Researcher: The target is a RimJ/RimL family protein N-acetyltransferase from Lachnospiraceae: MNHNFVAENDKIRIKPMTDEESEQYRLLRNRKDNAPFFFTSITITKEMQRKWFEKYLCDDSQLMFSIYEKATDAFIGGVSIYGVNTKKGEAEVGRIIIDKEIASGKYYGAQSIELVSEVAKNELGLKSLYASIYSSNIPSLKAFRDAGYKDEEIKDNITKVRIEL

The starting nanobody, numbered sequentially along its chain, is: EVQVVESGGGLVQPGGSLRLSCAASGFNFTFSNDAMGWYRQAPGNQHERVAIIFNGGFIDYPDSVKGRFTISRDNAKNTGYLQMNSLKSEDTAVYYCATSRDLTDPGDVVYWGQGTQVTVSS

Backbone model:
Amino acid sequence: MNHNFVAENDKIRIKPMTDEESEQYRLLRNRKDNAPFFFTSITITKEMQRKWFEKYLCDDSQLMFSIYEKATDAFIGGVSIYGVNTKKGEAEVGRIIIDKEIASGKYYGAQSIELVSEVAKNELGLKSLYASIYSSNIPSLKAFRDAGYKDEEIKDNITKVRIEL
Amino acid sequence: EVQVVESGGGLVQPGGSLRLSCAASGFNFTFSNDAMGWYRQAPGNQHERVAIIFNGGFIDYPDSVKGRFTISRDNAKNTGYLQMNSLKSEDTAVYYCATSRDLTDPGDVVYWGQGTQVTVSS
């Protein structure tokens, strides 16, 4: 959706993803170190991203955020809240891509999850957030657990985590 | 729980046609990045992408099937389809339907069906 929510800590800030930043996000997503090795190996073209972003702006169930490192003012990735269900007071967190060349060892993944969780509570009035993560994706599981998410269910190589806000 | 079930496989002669169906339950295709795809696996090989359709309507085919296969979906019925025409012996495989909230996100979870056998033989 077209939104104006922002959040920050002492290291990073999140803000609404712009059209220009969606191109930077696309380039990060297409890097070899972020590409799926056998299933989602499609290179995302500028046209694919533009069509997606146009639809995204009209979809009030999803929010895209750009992540900036405050010390350098550098774009370092993106994160999303999506599947917003106002009746149940819940949404999903995902689409987390962090530039590993900039952010290695700095724990920005967990910090980004914390900041979007704050937005969900304070700006969207949500009661909980969840994510579904491959149980073999140890870095992602660690980032969510470090952000205060608890395991809700483990089934068929998928761990579902949740935080109560 | 997300469930995915394929149907429509079978035995067909070279040059023939088949239509595969994919019924998904417990999964919501209303997200703009929700995607549905068809993959195939011959014995001893890895999964090969056959077709992907995104909620935004973008469709991708590899060159091996382009012009012969057509992916479509009915979001209201939570059902996807693969029309396979001009079938060749090299199209013989188990065909899997896959769904995801975002098939373009390398970290996203993909839900697979059990597969349906397609055999192209004279």
């Amino acid at each position: 959706m077209n939104h104006n929510f922002v959040a920050e800590n002492d290291k990073i800030r999140i803000k609404p993803m712009t059209d220009e930043e969606s191109e930077q996000y696309r380039l990060l997503r297409n890097r070899k170190d972020n590409a799926p090795f056998f299933f989602t190996s499609i290179t995302i073209t500028k046209e694919m991203q533009r069509k997606w972003f146009e639809k995204y702006l009209c979809d009030d169930s999803q929010l895209m955020f750009s992540i900036y490192e405050k010390a350098t003012d550098a774009f370092i990735g993106g994160v999303s809240i999506y599947g917003v269900n106002t009746k149940k007071g819940e949404a999903e967190v995902g689409r987390i891509i962090i530039d590993k060349e900039i952010a290695s060892g700095k724990y920005y993944g967990a910090q980004s999850i914390e900041l979007v969780s704050e937005v969900a509570k304070n700006e969207l009035g949500l009661k909980s957030l969840y994510a579904s993560i491959y149980s073999s994706n140890i870095p992602s599981l660690k980032a969510f657990r470090d952000a205060g998410y608890k395991d809700e269910e483990i089934k068929d190589n998928i761990t579902k985590v949740r935080i109560e806000l | 729980e997300v469930q995915v079930v394929e149907s429509g496989g079978g035995l067909v002669q070279p040059g023939g046609s088949l239509r595969l169906s994919c019924a998904a339950s417990g999964f919501n295709f209303t997200f703009s990045n929700d995607a549905m795809g068809w993959y195939r696996q011959a014995p001893g090989n890895q999964h090969e992408r056959v077709a992907i359709i995104f909620n935004g309507g973008f469709i991708d085919y590899p060159d091996s099937v382009k012009g012969r296969f057509t992916i479509s979906r009915d979001n209201a019925k939570n059902t996807g389809y693969l029309q396979m025409n001009s079938l060749k012996s090299e199209d013989t495989a188990v065909y899997y339907c896959a769904t995801s909230r975002d098939l373009t996100d390398p970290g996203d979870v993909v839900y697979w069906g059990q597969g349906t056998q397609v055999t192209v033989s004279s």

Modeller: All structures and binding outcomes here are computed, with no experiment behind them.

Researcher: Would you keep or drop Y to V at binder position 111?

Modeller: Drop it; predicted binding suffers. In the starting design, our first reference, Y111 in CDR3 rests against target I158. The variant has no reliable placement, so it is only an inference that valine is too short to cover that hydrophobic spot.

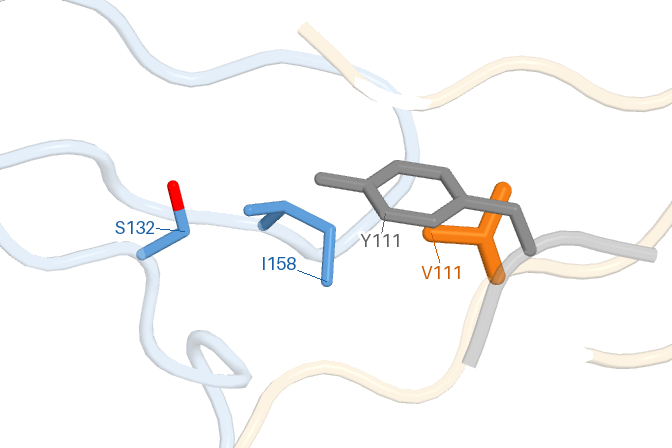
Y to V at position 111 near target S132 and I158, with the old side chain gray, the new one orange and target residues blue. In every panel, a dashed line is a polar contact in that particular model; some don't hold up in repeat predictions, and the text doesn't count them.

Researcher: Are F to L at position 31 and R to V at position 101 together harmful or helpful?

Modeller: Harmful, by prediction. F31 in CDR1 has no consistent contact, while R101 in CDR3 lies against target Y82 and forms a salt bridge with E92. Valine cannot pair charges, but the variant's placement is uncertain and neither replacement is isolated.

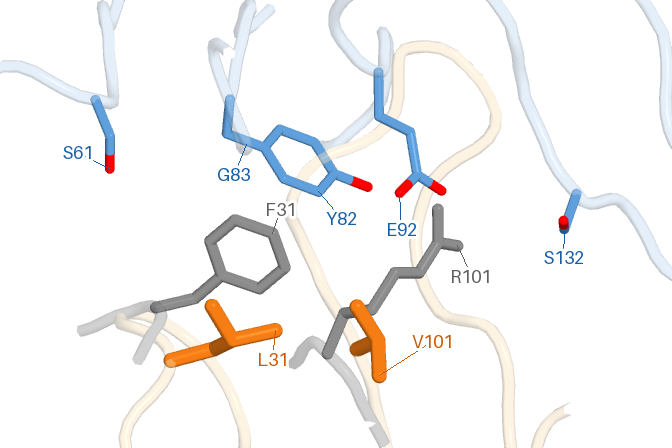
F to L at position 31 and R to V at position 101, overlaid on the earlier pose near target S61, Y82, G83 and E92.

Researcher: Would S to L at position 32 make binding worse or better?

Modeller: Far better in the model, and this becomes the reference. In CDR1, serine's hydrogen bond to target Q62 gives way to leucine's packing against K55 and D59, probably along their carbon segments. The binder shifts, and its N33 takes up the bond to Q62 while its Y39 bonds to the target's T40 backbone. Binder R101 loses its salt bridge.

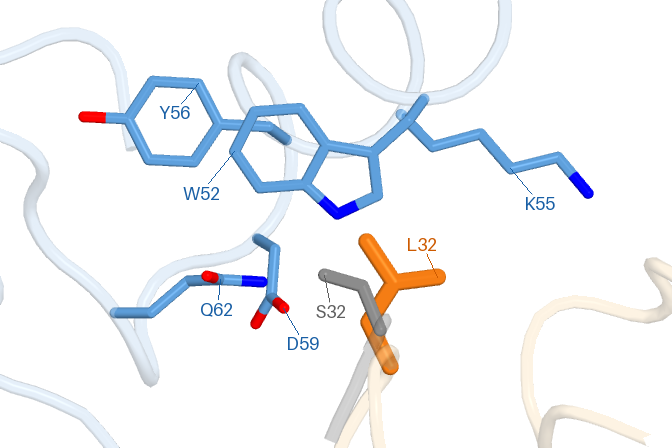
S to L at position 32, with target W52, K55, Y56, D59 and Q62.

Researcher: After L to T at position 32, does it bind more or less avidly?

Modeller: Far less avidly, the prediction suggests. Threonine hydrogen-bonds to target D59 but gives up leucine's packing, and the return of binder R101's salt bridge doesn't compensate. Nonpolar bulk seems worth more here than a polar bond.

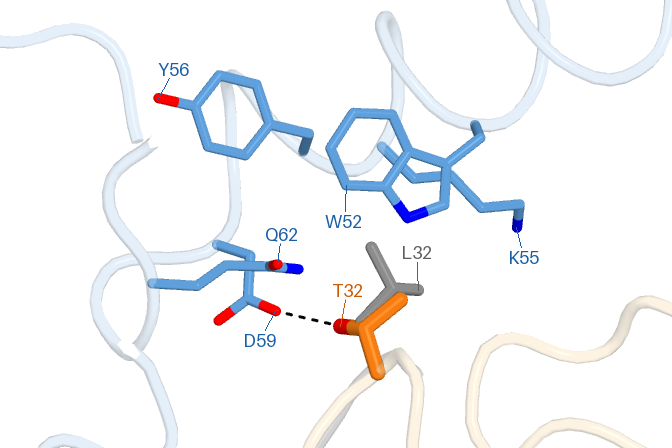
L to T at position 32, with target K55, D59 and their neighbours.

Researcher: Does L to T at position 103 weaken the interaction?

Modeller: Yes, it is predicted to weaken greatly. L103 in CDR3 only grazes target T40, S41 and I42, and the variant cannot be placed with confidence. Such light contacts don't explain so large a loss.

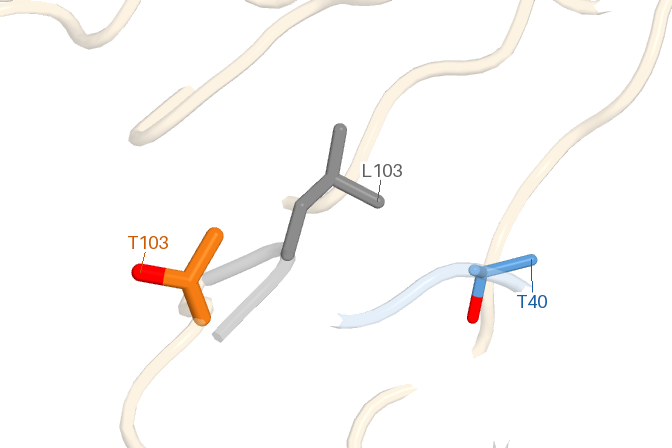
L to T at position 103, overlaid on the earlier pose beside target T40.

Researcher: Would you keep or drop T to K at position 104?

Modeller: Drop it; modelled binding suffers badly. T104 in CDR3 makes a backbone hydrogen bond with target R29 and nestles against I42 and I44. Lysine merely brushes R29 and I44, and the binder moves, pulling its L32 off target K55. A long, positive side chain probably fits poorly beside that arginine.

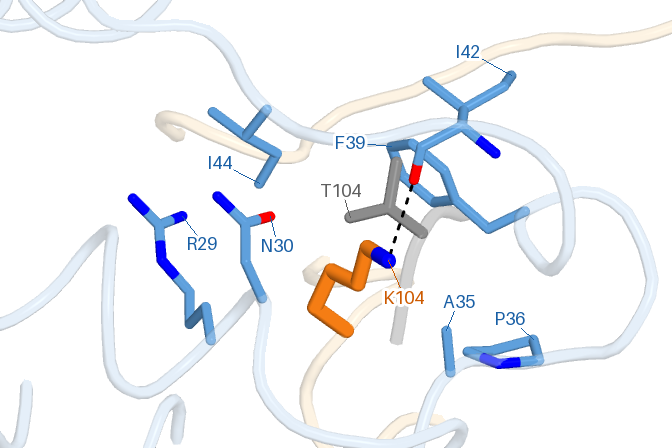
T to K at position 104 near target R29, I42 and I44, with the old binder overlaid on the new pose.

Researcher: Is L to N at position 32 harmful or helpful?

Modeller: Very harmful to the predicted complex. Leucine lies against target K55 and D59, whereas asparagine yields no dependable arrangement. The two are similar in size, which suggests that polarity is the trouble.

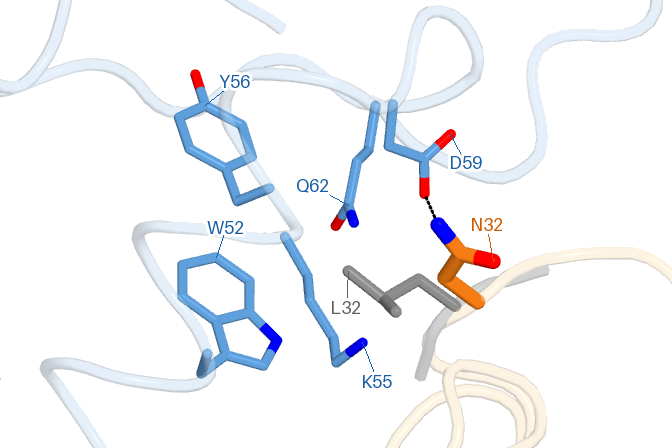
L to N at position 32, with target W52, K55, Y56 and D59.

Researcher: Would G to F at position 56 make binding worse or better?

Modeller: Better, as computed, so F56 joins L32 in the reference. This CDR2 position keeps its backbone hydrogen bond with target K55, and the ring adds packing against helix residues M48 and W52, plausibly covering hydrophobic surface that glycine leaves open. Binder L32 also gains target Y56, and binder F54 gains I42 and M48.

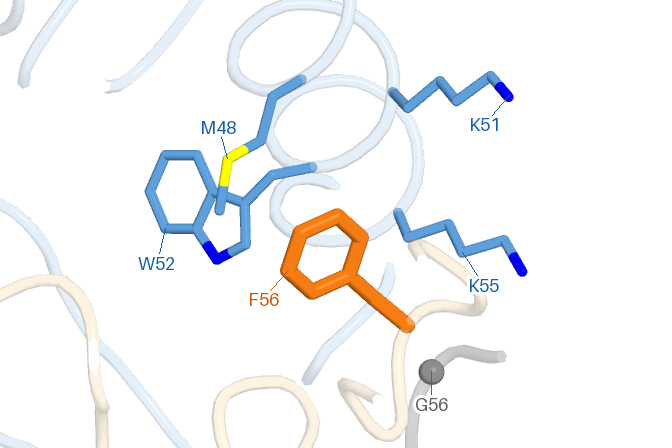
G to F at position 56, with target M48, K51, W52 and K55.

Researcher: After V to Y at position 109, does it bind more or less avidly?

Modeller: Much less avidly, by prediction. In CDR3, valine sits against target strand residues S132, I133 and I158; tyrosine trades I133 for Y134. Binder R101 loses its bond to target R95, and binder D102 and T104 lose theirs to R29. The larger ring may displace the loop.

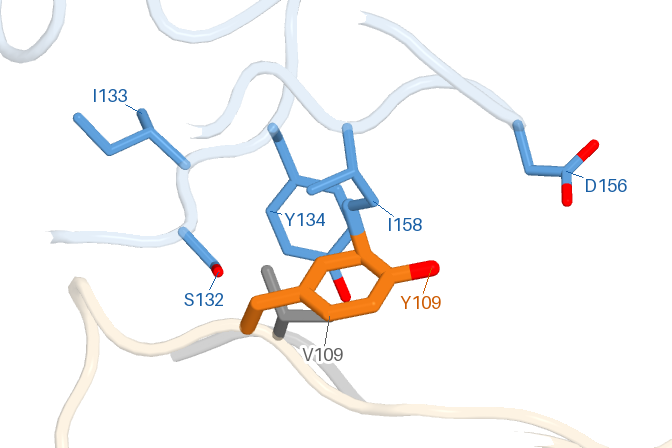
V to Y at position 109, with target S132, I133, Y134 and I158.

Researcher: Does T to D at position 104 weaken the interaction?

Modeller: Yes, sharply in the model. Aspartate still contacts target I42 and I44, swaps the hydrogen bond to R29 for a salt bridge and adds a backbone bond with K32. However, binder Y39, F56 and R101 lose hydrogen bonds. The local charge pair seems to come at the expense of the wider fit.

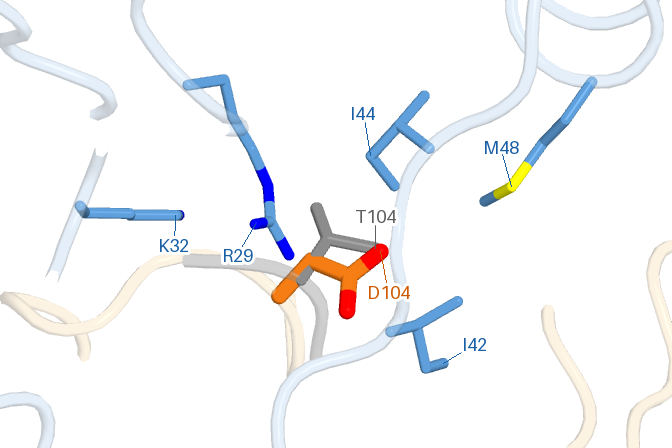
T to D at position 104, with target R29, K32, I42 and I44.

Researcher: Would you keep or drop L to Q at position 32?

Modeller: Drop it; expected binding falls steeply. Leucine now contacts target W52, K55, Y56 and D59, while glutamine only skims K55. The binder shifts, and its Y39 and F56 lose hydrogen bonds. Again, a polar side chain seems ill suited to this partly aromatic patch.

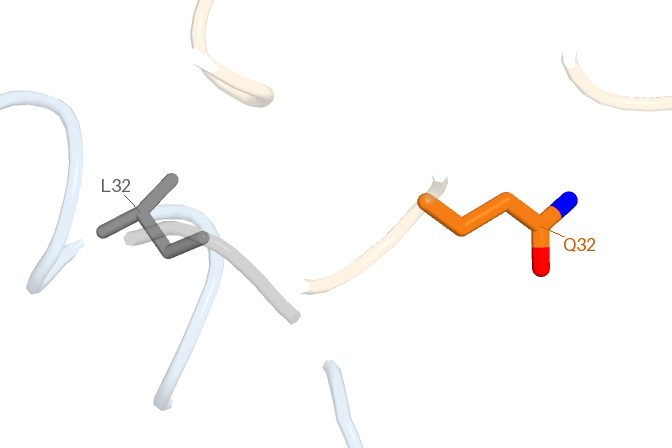
L to Q at position 32, with the old binder overlaid on the new pose and no target residue close enough to draw.

Researcher: Are L to Y at position 32 and F to W at position 54 together harmful or helpful?

Modeller: Very harmful, as modelled. Tyrosine holds none of leucine's contacts, while W54 in CDR2 meets target I42 and M48 just as phenylalanine does. Binder F56 and R101 lose backbone bonds. Tyrosine may be too bulky, though this step cannot separate the replacements.

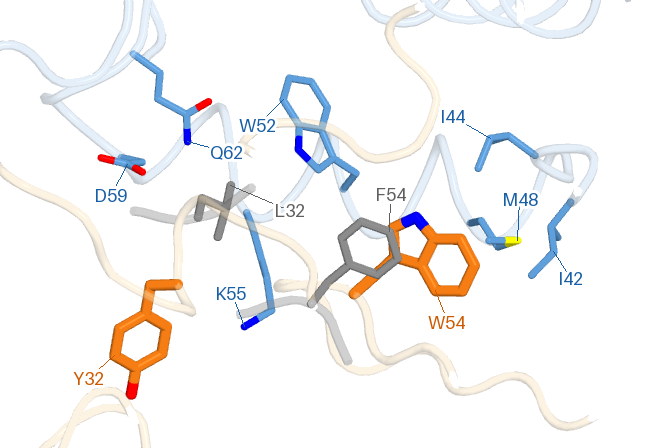
L to Y at position 32 and F to W at position 54, with target I42, M48, W52 and K55.

Researcher: Would D to S at position 105 with Y to L at position 111 make binding worse or better?

Modeller: Far worse, by prediction. Both CDR3 residues make only glancing contact in the reference, D105 with target R29 and R95, and Y111 with target S132 and I158. The variant has no trustworthy placement, and the contacts leave the cause open.

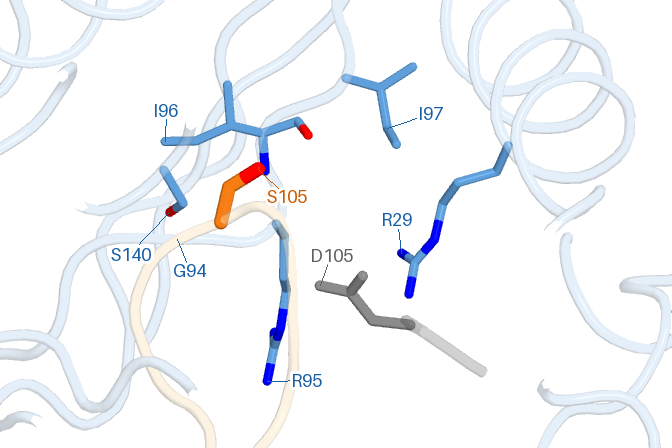
D to S at position 105, overlaid on the earlier pose near target R29, R95 and I96.

Researcher: After D to N at position 108, does it bind more or less avidly?

Modeller: Apparently neither; predicted binding is about the same, so the reference stays. Either side chain at this CDR3 position only brushes target Y82 and Y134, suggesting that the charge matters little.

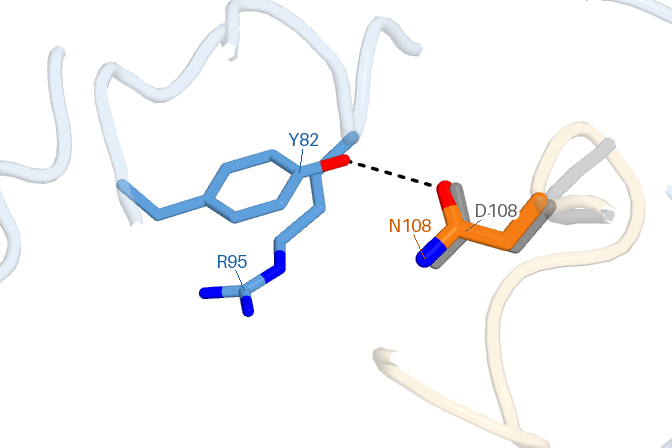
D to N at position 108, with target Y82 and R95.

Researcher: Do L to T at position 32 and D to A at position 102 weaken the interaction?

Modeller: Yes, the computed interaction weakens. Threonine touches target K55 and hydrogen-bonds to D59 and Q62, but leaves W52 and Y56. In CDR3, alanine removes D102's salt bridges with target R29 and R95, and the binder shifts. Since T32 alone is unfavorable in an earlier step, alanine's share is unclear.

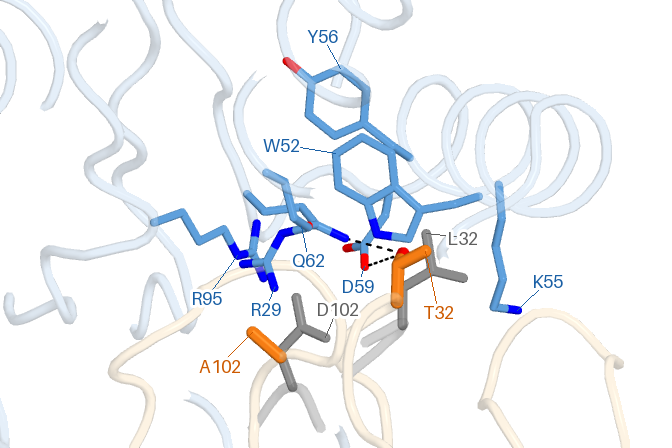
L to T at position 32 and D to A at position 102, with target R29, K55, D59, Q62 and R95.

Researcher: Would you keep or drop N to L at position 33 with P to Y at position 106?

Modeller: Drop them; predicted binding suffers greatly. N33 in CDR1 hydrogen-bonds to target W52 and Q62 and leans on R95; leucine retains only packing against W52. In CDR3, tyrosine reaches target I96 and S140, where proline has no lasting contact. The binder shifts, and its Y39 leaves target T40. Either replacement could be responsible.

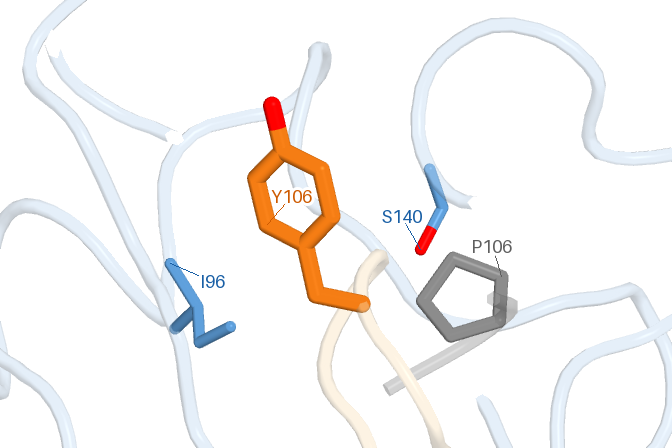
P to Y at position 106 near target I96 and S140, with the old binder overlaid on the new pose.

Researcher: Is F to A at position 56 harmful or helpful?

Modeller: Harmful, in the model. Alanine keeps the backbone bond with target K55 but loses M48 and W52, and binder F58's new contacts with K51 and W52 don't make up for it. With glycine also ranking lower, the ring's packing is the likely advantage.

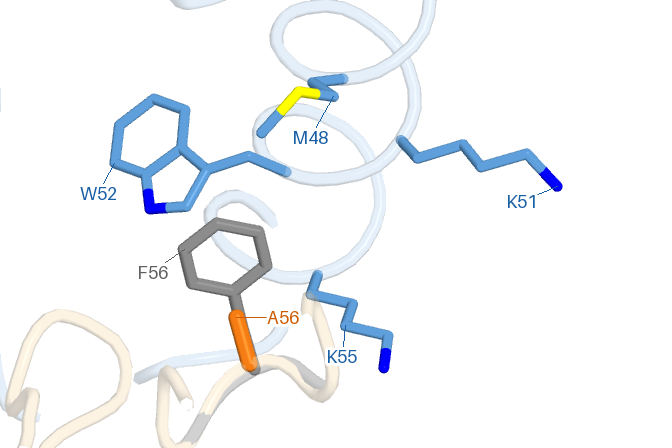
F to A at position 56, with target M48, K51, W52 and K55.

Researcher: Would F to N at position 31 with D to S at position 108 make binding worse or better?

Modeller: Better, by prediction, and both enter the reference. F31 lies against target S61 and G83, whereas asparagine just grazes Y82 and G83. At binder position 108, faint contact with target Y82 and Y134 narrows to Y134. These contacts don't explain the gain, and neither replacement can take the credit alone.

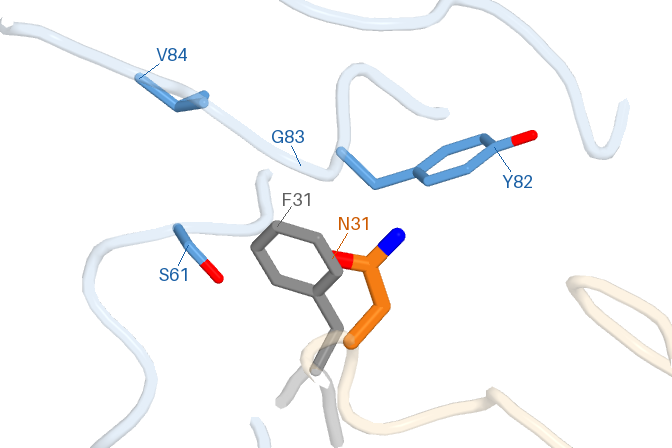
F to N at position 31, with target S61, Y82, G83 and V84.

Researcher: Which design ranks best overall?

Modeller: The one carrying N31, L32, F56 and S108, which ranks far above the start and has a confidently predicted interface: EVQVVESGGGLVQPGGSLRLSCAASGFNFTNLNDAMGWYRQAPGNQHERVAIIFNFGFIDYPDSVKGRFTISRDNAKNTGYLQMNSLKSEDTAVYYCATSRDLTDPGSVVYWGQGTQVTVSS

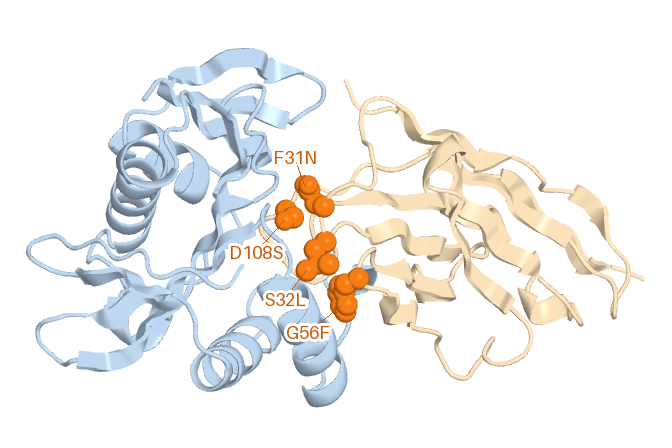
The final complex, with the target pale blue, the binder pale orange and side chains that differ from the start as orange spheres.

Researcher: What does this target want from a binder?

Modeller: The predictions favor hydrophobic packing along the target's stretch from M48 to D59, through leucine at binder position 32 and phenylalanine at 56. Beside them, binder F54 and F58 cover M48, and binder N33 bonds to W52 and Q62.

In CDR3 they favor leucine at 103, small, neutral threonine at 104 beside target R29, and compact valine at 109 with tyrosine at 111 against the strands around target I158. The best design also pairs binder D102 with target R29 and R95, and binder R101 with target E92, while framework Y39 and W112 cover target F39 and T40, though no step isolates these contributions.

The predictions argue against polar side chains at binder position 32, tiny ones at 56, either charge at 104 and a bulky ring at 109. They also caution against valuing a new hydrogen bond or salt bridge without checking what the rest of the interface loses.